# Mutating a minibinder against a Paenibacillus DUF2577 protein

The target was a DUF2577 domain-containing protein from Paenibacillus.

Target sequence: MLDIIKQASLGAVSNTNPVALAYGTVVLAQPLQIQVEQRLLLTGAALVVVESVMESKAVIEGREILLRRGLEAGDRVLLVRMQGGQSYIVLDRLVDL

Starting binder sequence: SEVADLRRKISMLKFAEQQLRQLIQGVDRLIANTKAALARAGGGRRAAALRAKLRDARIVRARFVYSLESAIRQRRRYERRLRRVLS

Structure prediction before any mutation:
């Protein structure tokens, strides 16, 4: 899985700049804190999370049904680094790796 | 301000969408190359390895598509909110 993701980041068509991927670990879910490398801790305004990574519930016949769990401490995550290096976007959870 | 925050989030989501589209294109090229190699491989261990790679690439592609669709919906909600705030 990670090898496919790395190849995809380098194989984008007519792209002279590869996708700037980063990998992190959730240290704390609420408030969200993500460790990248040994000394970079991402918090607050440095992060934007795509909703596909967030908890999702539905109400069916008066009951809440969990459709997708949210991020939890220890989760590995795929990030994209914004230009300037100050902000990151959480794209996906790297489960089953 | 709320306007500035919404504009920032919209900009970041547009960047994420662009990056996800590039990742999907990269996976599509990988899938095409793997299919071509599989067609030439005959059978045996190499063909089995190429099929496993193809299966994994399709899974990764599906995850990127799901994330892209989610980012688009999220951005559109912020854009609607921004329009209300500006009206």
């Amino acid at each position: 899985m990670l090898d496919i993701i790395k190849q995809a980041s380098l194989g984008a068509v007519s792209n002279t700049n590869p996708v700037a991927l980063a990998y992190g670990t959730v240290v704390l879910a609420q408030p969200l804190q993500i460790q990248v490398e040994q000394r970079l801790l991402l918090t607050g305004a440095a992060l934007v999370v795509v909703e596909s990574v967030m908890e999702s519930k539905a109400v069916i016949e008066g009951r809440e049904i969990l459709l997708r769990r949210g991020l939890e401490a220890g989760d590995r995550v795929l990030l994209v680094r914004m230009q300037g290096g100050q902000s990151y976007i959480v794209l996906d959870r790297l489960v089953d790796l | 301000s709320e306007v500035a925050d919404l504009r920032r989030k919209i900009s970041m989501l547009k960047f994420a969408e662009q990056q996800l589209r590039q990742l999907i294109q990269g996976v599509d090229r990988l899938i095409a190359n793997t299919k071509a190699a599989l067609a030439r491989a005959g059978g045996g261990r190499r063909a089995a390895a190429l099929r496993a790679k193809l299966r994994d690439a399709r899974i990764v592609r599906a995850r990127f598509v799901y994330s892209l669709e989610s980012a688009i919906r999220q951005r559109r909600r912020y854009e609607r909110r921004l329009r209300r705030v500006l009206s």

Nothing here was measured: every structure and every effect on binding is a computed prediction.

## 1. Arg29→Asn

Arg29, in the binder's first helix, only brushed target Gly11 and Val13. When it came to Arg29→Asn, predicted binding got better. The asparagine hydrogen-bonded to the backbone of target Gly11, so a short amide probably suited this spot better than a long, flexible arginine. This mutant became the parent, the design on which further mutations were made.

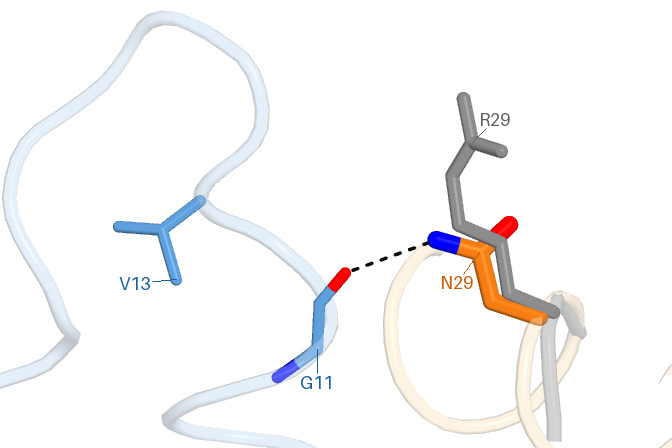
Arg29→Asn beside target Gly11 and Val13, with the old side chain gray, the new one orange and target residues blue. In every panel, a dashed line is a polar contact in that particular model; the text goes by what most predictions agree on, which may be fewer bonds.

## 2. Val3→Ala/Asp56→Lys/Ser67→Thr

Val3, in helix 1, had no lasting target contact. In helix 2, Asp56 grazed target Ile4, and Ser67 hydrogen-bonded to the backbone of target Leu91. Under these mutations, predicted affinity went up, and all three were carried forward.

Ala3 stayed clear of the target, Lys56 lay against target Leu97, and Thr67 packed against Leu91 in place of the hydrogen bond. Binder Gln19 also gained a hydrogen bond to the backbone of target Ala20. Lysine's aliphatic stem and threonine's methyl plausibly suited the leucines, though no single mutation could be credited.

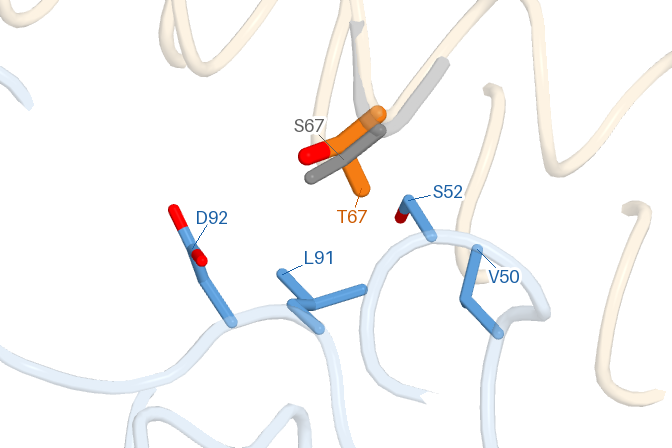
Ser67→Thr with target Val50, Ser52, Leu91 and Asp92.

## 3. Arg63→Tyr

Arg63, in helix 2, formed a salt bridge with target Asp92 and a hydrogen bond to the backbone of target Arg93. Arg63→Tyr yielded a binder predicted to grip far less firmly than the parent. No reliable arrangement of the complex emerged, but a neutral ring presumably could not replace the charge pairing.

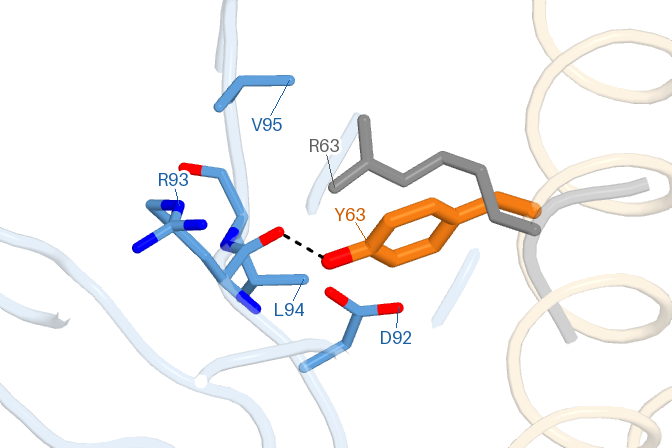
Arg63→Tyr with target Asp92, Arg93, Leu94 and Val95.

## 4. Gln74→Tyr

Gln74, in helix 2, hydrogen-bonded to the target backbone at Val49 and Glu51 and rested against target Val50 and Glu51. When modelled, Gln74→Tyr hurt binding badly. The binder could not be placed with confidence. Glutamine's amide can donate and accept hydrogen bonds in a compact geometry, which bulky tyrosine probably could not reproduce.

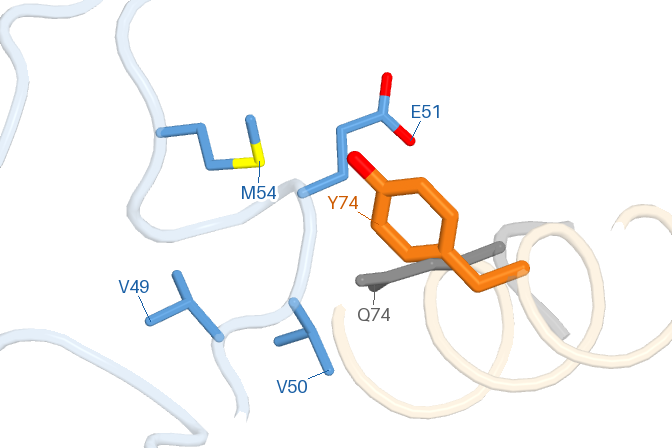
Gln74→Tyr with target Val49, Val50, Glu51 and Met54.

## 5. Leu30→Trp

Leu30, in helix 1, sat against Ile4 and Gln7 of the target's N-terminal helix. As for Leu30→Trp, predicted binding got much worse.

Tryptophan touched and hydrogen-bonded to Gln7 but gave up Ile4. Binder Arg73 gained a salt bridge to target Glu51, while the losses included hydrogen bonds from binder Arg8 to the backbone of target Ala45 and from binder Lys53 to Gln7. The large ring may have disturbed the wider fit.

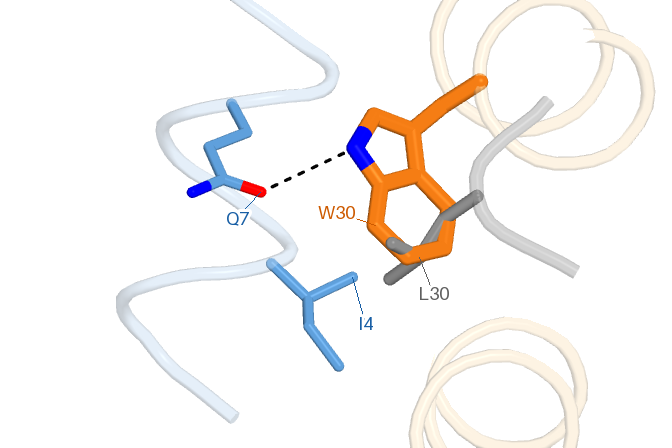
Leu30→Trp with target Ile4 and Gln7.

## 6. Gly26→Ile

Gly26, in helix 1, made only glancing contact with target Ala8, Gly11 and Ala12. Under Gly26→Ile, computed affinity went down sharply.

Isoleucine packed against Ala8, but the binder shifted. Its Gln19 picked up target Met82 and Gln83, and its Met12 lost target Met82 and Ile89. Glycine probably allowed a close approach that a branched side chain blocked.

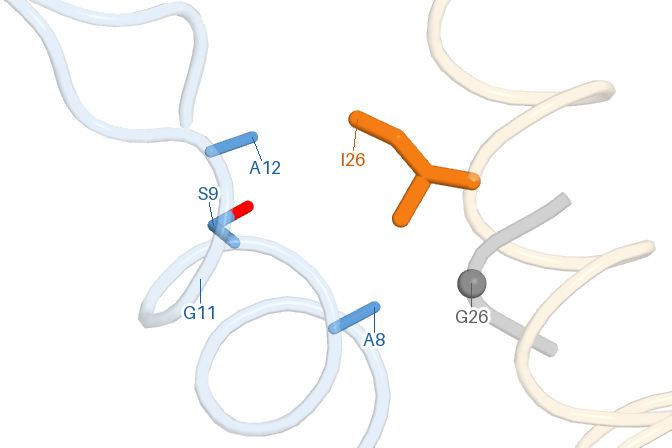
Gly26→Ile with target Ala8, Ser9, Gly11 and Ala12.

## 7. Leu13→Ile

Leu13, in helix 1, lightly touched target Val48 and Val50. Leu13→Ile gave a binder expected to hold the target less firmly than the parent. Isoleucine kept no consistent target contact, perhaps because branching nearer the backbone left it short of the valines.

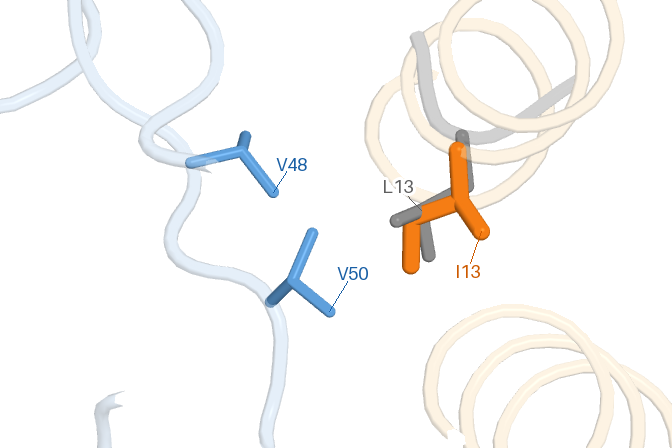
Leu13→Ile with target Val48 and Val50.

## 8. Arg45→Ala

Arg45, near the start of helix 2, had no persistent contact with the target. On evaluation, Arg45→Ala helped predicted binding, and this mutant became the parent.

Alanine did not engage the target either, although binder Ile59 now packed against target Leu97. Local contacts did not explain the gain; alanine's preference for helices might have contributed.

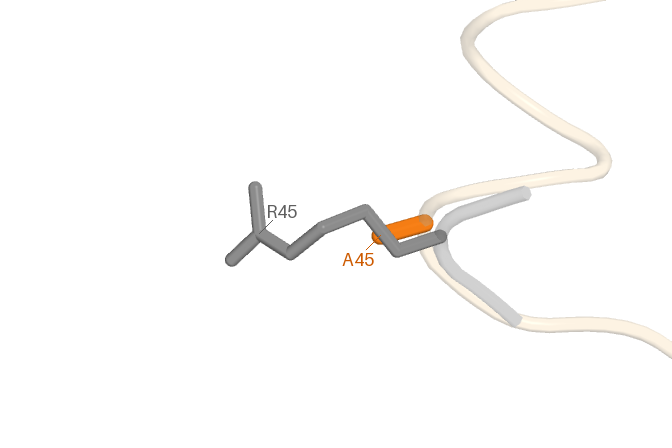
Arg45→Ala, with no target residue near enough to draw.

## 9. Met12→Asn/Ala16→Met/Val60→Tyr

In helix 1, Met12 nestled among target Val48, Met82, Ser87 and Ile89, and Ala16 touched Ile89. Val60, in helix 2, contacted target Met1 and Ile4. When it came to this combination, predicted binding got far worse.

Asn12 kept only Val48 and Met82, while Met16 reached target Val50, Ile89 and Leu91. Tyr60 left its old partners for target Leu97 and a backbone hydrogen bond with target Val95. Lost hydrophobic packing may have outweighed these additions, but the mutations' effects could not be separated.

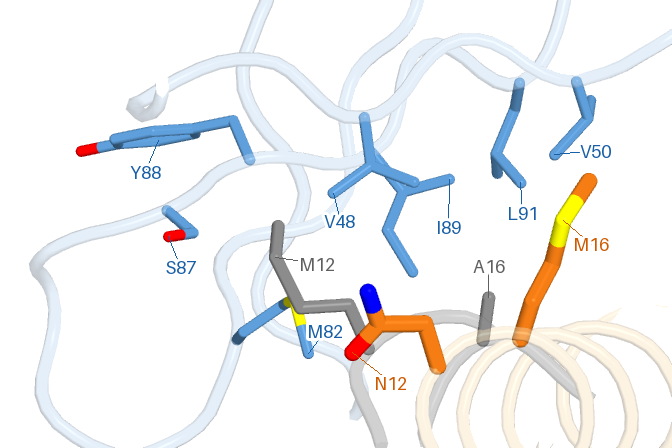
Met12→Asn/Ala16→Met with target Val48, Val50, Met82, Ser87, Ile89 and Leu91.

## 10. Phe15→Asp/Gly26→Ala/Lys53→Glu

In helix 1, Phe15 covered target Val80 and Met82, and Gly26 skimmed target Ala8, Gly11 and Ala12. Lys53, in helix 2, hydrogen-bonded to target Gln7. Under these mutations, predicted affinity fell steeply.

There was no trustworthy complex to inspect. A carboxylate on a hydrophobic patch, crowding at position 26 and charge reversal at 53 were all possible causes.

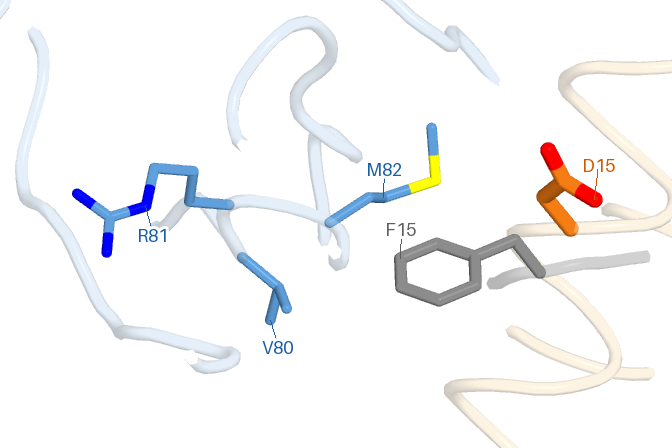
Phe15→Asp with target Val80, Arg81 and Met82.

## 11. Gln19→Asn

Binder Gln19, in helix 1, packed against target Val19 and Val80 and hydrogen-bonded to the backbone of target Ala20. Gln19→Asn yielded a binder with a much weaker predicted grip than the parent.

Asparagine kept Val19 but switched to target Met82 and the backbone of target Gln83, while binder Met12 lost target Met82 and Ile89. Being one methylene shorter, the amide apparently found another partner at the expense of nearby packing.

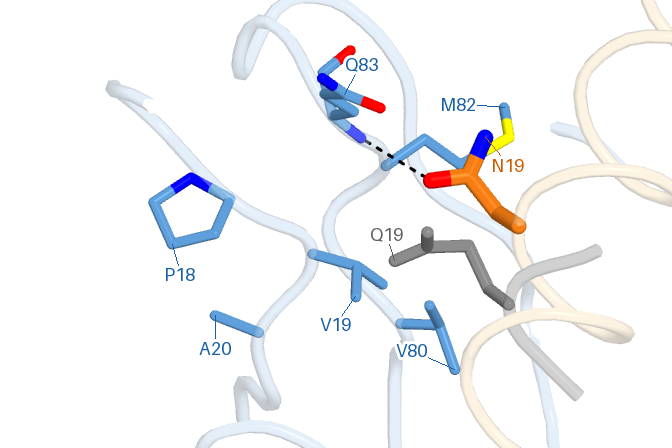
Gln19→Asn with target Val19, Ala20, Val80, Met82 and Gln83.

## 12. Lys56→Leu

Lys56, in helix 2, lay against target Ile4 and Leu97. In the calculations, Lys56→Leu hurt binding severely. Leucine retained Ile4, which binder Lys53 now also touched, but lost Leu97. Lysine's reach seemed to matter more than hydrophobicity alone, consistent with the original short aspartate also missing Leu97.

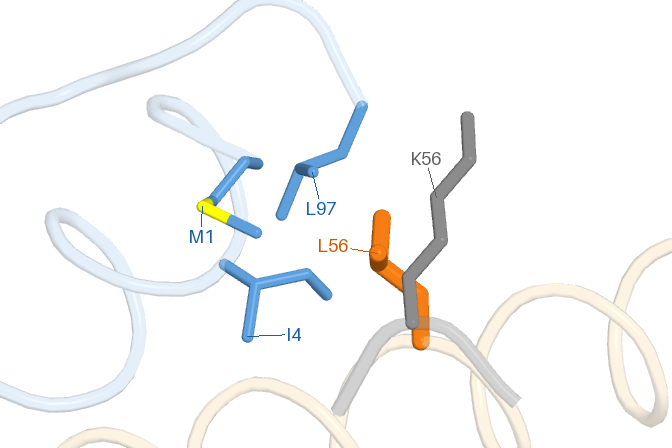
Lys56→Leu with target Met1, Ile4 and Leu97.

## 13. Phe15→Leu/Gln25→Gly/Tyr66→Arg

In helix 1, Phe15 contacted target Val80 and Met82, whereas Gln25 had no regular target partner. Tyr66, in helix 2, leaned on target Ser52 and hydrogen-bonded to target Arg68. As for this mutant, modelled binding got much worse.

Leu15 held only Met82, neither Gly25 nor Arg66 engaged the target, and binder Lys56 and Ile59 lost target Leu97. Reduced packing, a helix loosened by glycine or repulsion from Arg68 could each have played a part.

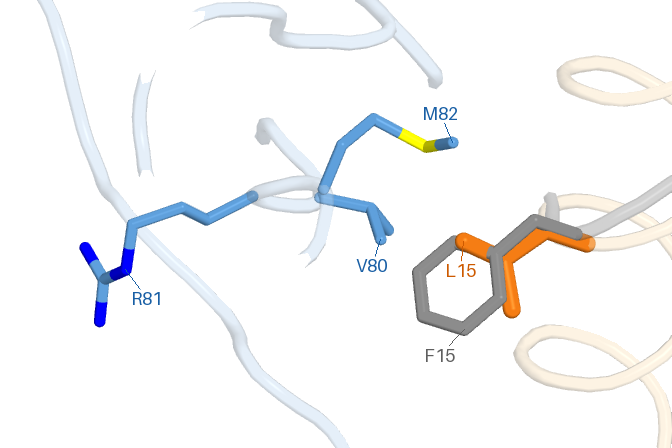
Phe15→Leu with target Val80, Arg81 and Met82.

## 14. Gln22→Leu/Val27→Leu/Asn33→Arg

All three sites lay in helix 1. Gln22 grazed target Ala12 and Val19, Val27 rested on target Ala8, and Asn33 made no stable target contact. Under these mutations, predicted affinity held about steady, and the parent was retained.

Leu22 packed against Val19, Leu27 kept Ala8, and Arg33 remained free. These sites may have been tolerant, or opposing effects may have cancelled.

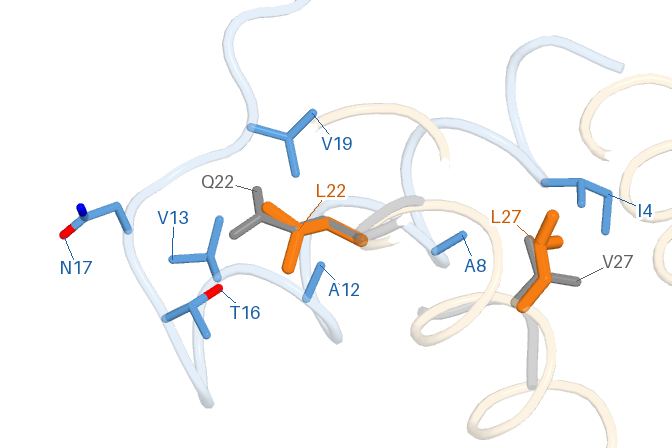
Gln22→Leu/Val27→Leu with target residues including Ala8, Ala12 and Val19.

## 15. Gln74→His

The parent's Gln74 still hydrogen-bonded from helix 2 to the backbone of target Val49 and Glu51. Gln74→His produced a binder predicted to hold on far less firmly. Histidine merely brushed target Val49, Val50 and Glu51, without those bonds. As with tyrosine, a polar ring seemed a poor substitute for the amide's reach and geometry.

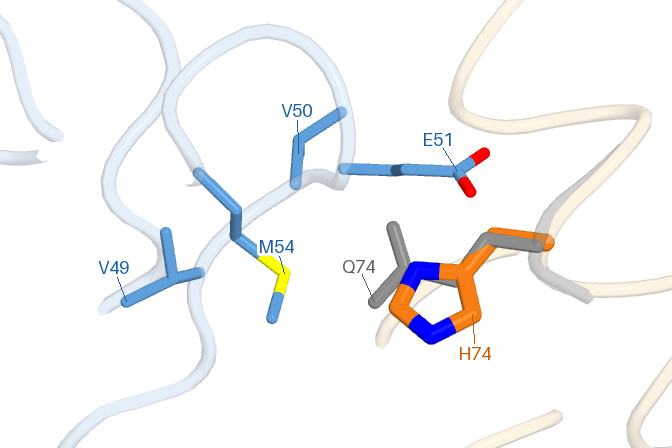
Gln74→His with target Val49, Val50, Glu51 and Met54.

## 16. Gln19→Met/Leu23→Tyr/Gln74→Ile

Gln19 and Gln74 tied the binder's two helices to the target backbone, while Leu23, in helix 1, fitted against target Ser9, Val19 and Leu21. When evaluated, this combination greatly hurt predicted binding.

The binder's placement was too uncertain to assign contacts. Neither methionine nor isoleucine offered an amide, and tyrosine may have crowded the leucine's site, but the blame could not be divided.

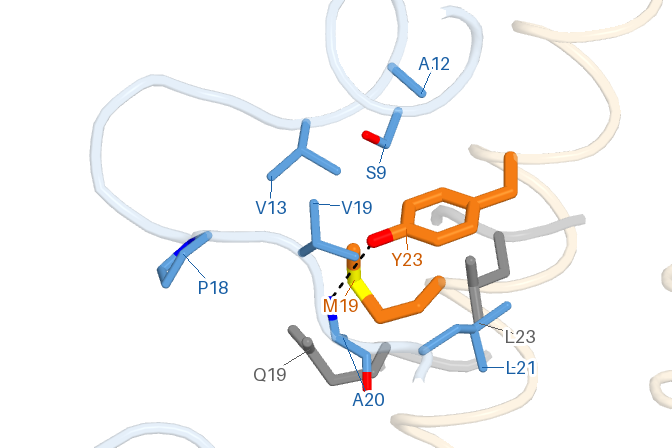
Gln19→Met/Leu23→Tyr with target residues including Ser9, Val19, Ala20 and Leu21.

## 17. Lys53→Asn

Lys53, in helix 2, donated a hydrogen bond to target Gln7. When it came to Lys53→Asn, predicted binding got far worse.

Asparagine only grazed target Ile4 and was probably too short to reach Gln7. Farther off, binder Met12 lost target Ser87 and Ile89, while binder Arg73 gained a salt bridge to target Glu51, suggesting a wider readjustment.

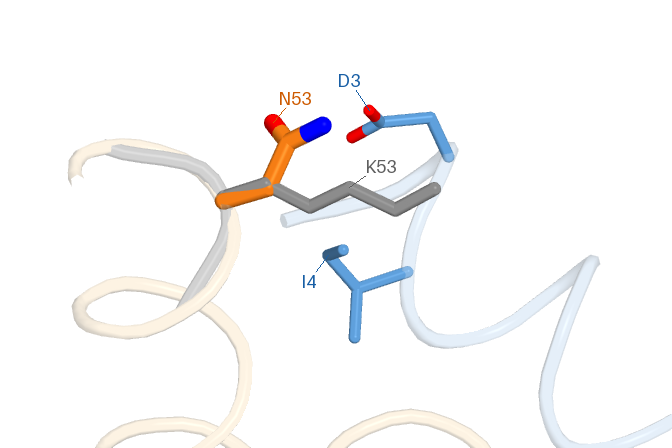
Lys53→Asn with target Asp3 and Ile4, the old binder superimposed on the new pose.

## 18. Leu23→Pro/Arg63→Leu/Ser70→Pro

Leu23, in helix 1, contacted target Ser9, Val19 and Leu21. In helix 2, Arg63 touched target Met1 and paired with target Asp92, while Ser70 packed against target Ser52 and hydrogen-bonded to its backbone. Under these mutations, computed affinity went far down.

No dependable binding geometry was found. The prolines probably disrupted both helices, and leucine, like tyrosine earlier, could not form the salt bridge.

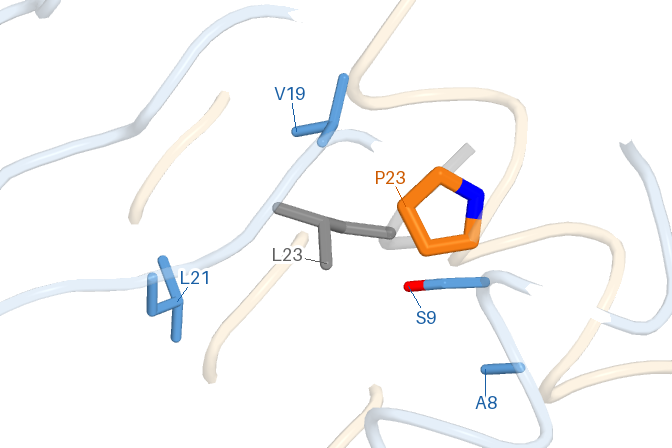
Leu23→Pro with target Ala8, Ser9, Val19 and Leu21.

## The resulting design

Mutant 8 was the best overall, carrying Val3→Ala/Arg29→Asn/Arg45→Ala/Asp56→Lys/Ser67→Thr. It was predicted to bind far better than the starting design, with a confidently modelled interface.

Final binder sequence: SEAADLRRKISMLKFAEQQLRQLIQGVDNLIANTKAALARAGGGARAAALRAKLRKARIVRARFVYTLESAIRQRRRYERRLRRVLS

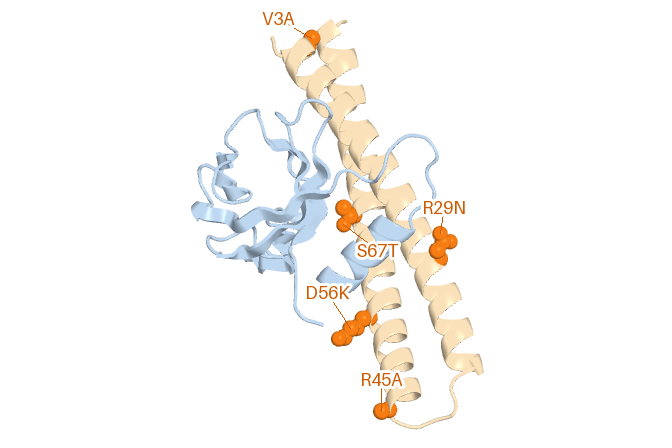
The whole final complex, with the target pale blue, the binder pale orange and side chains that differ from the start as orange spheres.

## What this target wants from a binder

The predictions favored polar side chains of the proper reach: Gln19 for the backbone of target Ala20, Asn29 for that of target Gly11, and Gln74 for that of target Val49 and Glu51. They also favored Arg63 opposite target Asp92, Lys53 reaching target Gln7, and Lys56 spanning target Ile4 and Leu97.

For packing, they favored leucine at binder positions 13 and 30, with glycine at 26 where the target came close. Hydrophobic Met12, Phe15, Leu23 and Val60, along with Tyr66, Thr67 and Ser70, also carried the binder's modelled interface, though these positions were only mutated in combinations.

The predictions argued against added bulk at binder positions 26 and 30, rings at 63 and 74, and shorter side chains at 19, 53 and 56. Less directly, they also argued against prolines within the helices and polar replacements facing the target's hydrophobic Val48, Val80, Met82 and Ile89.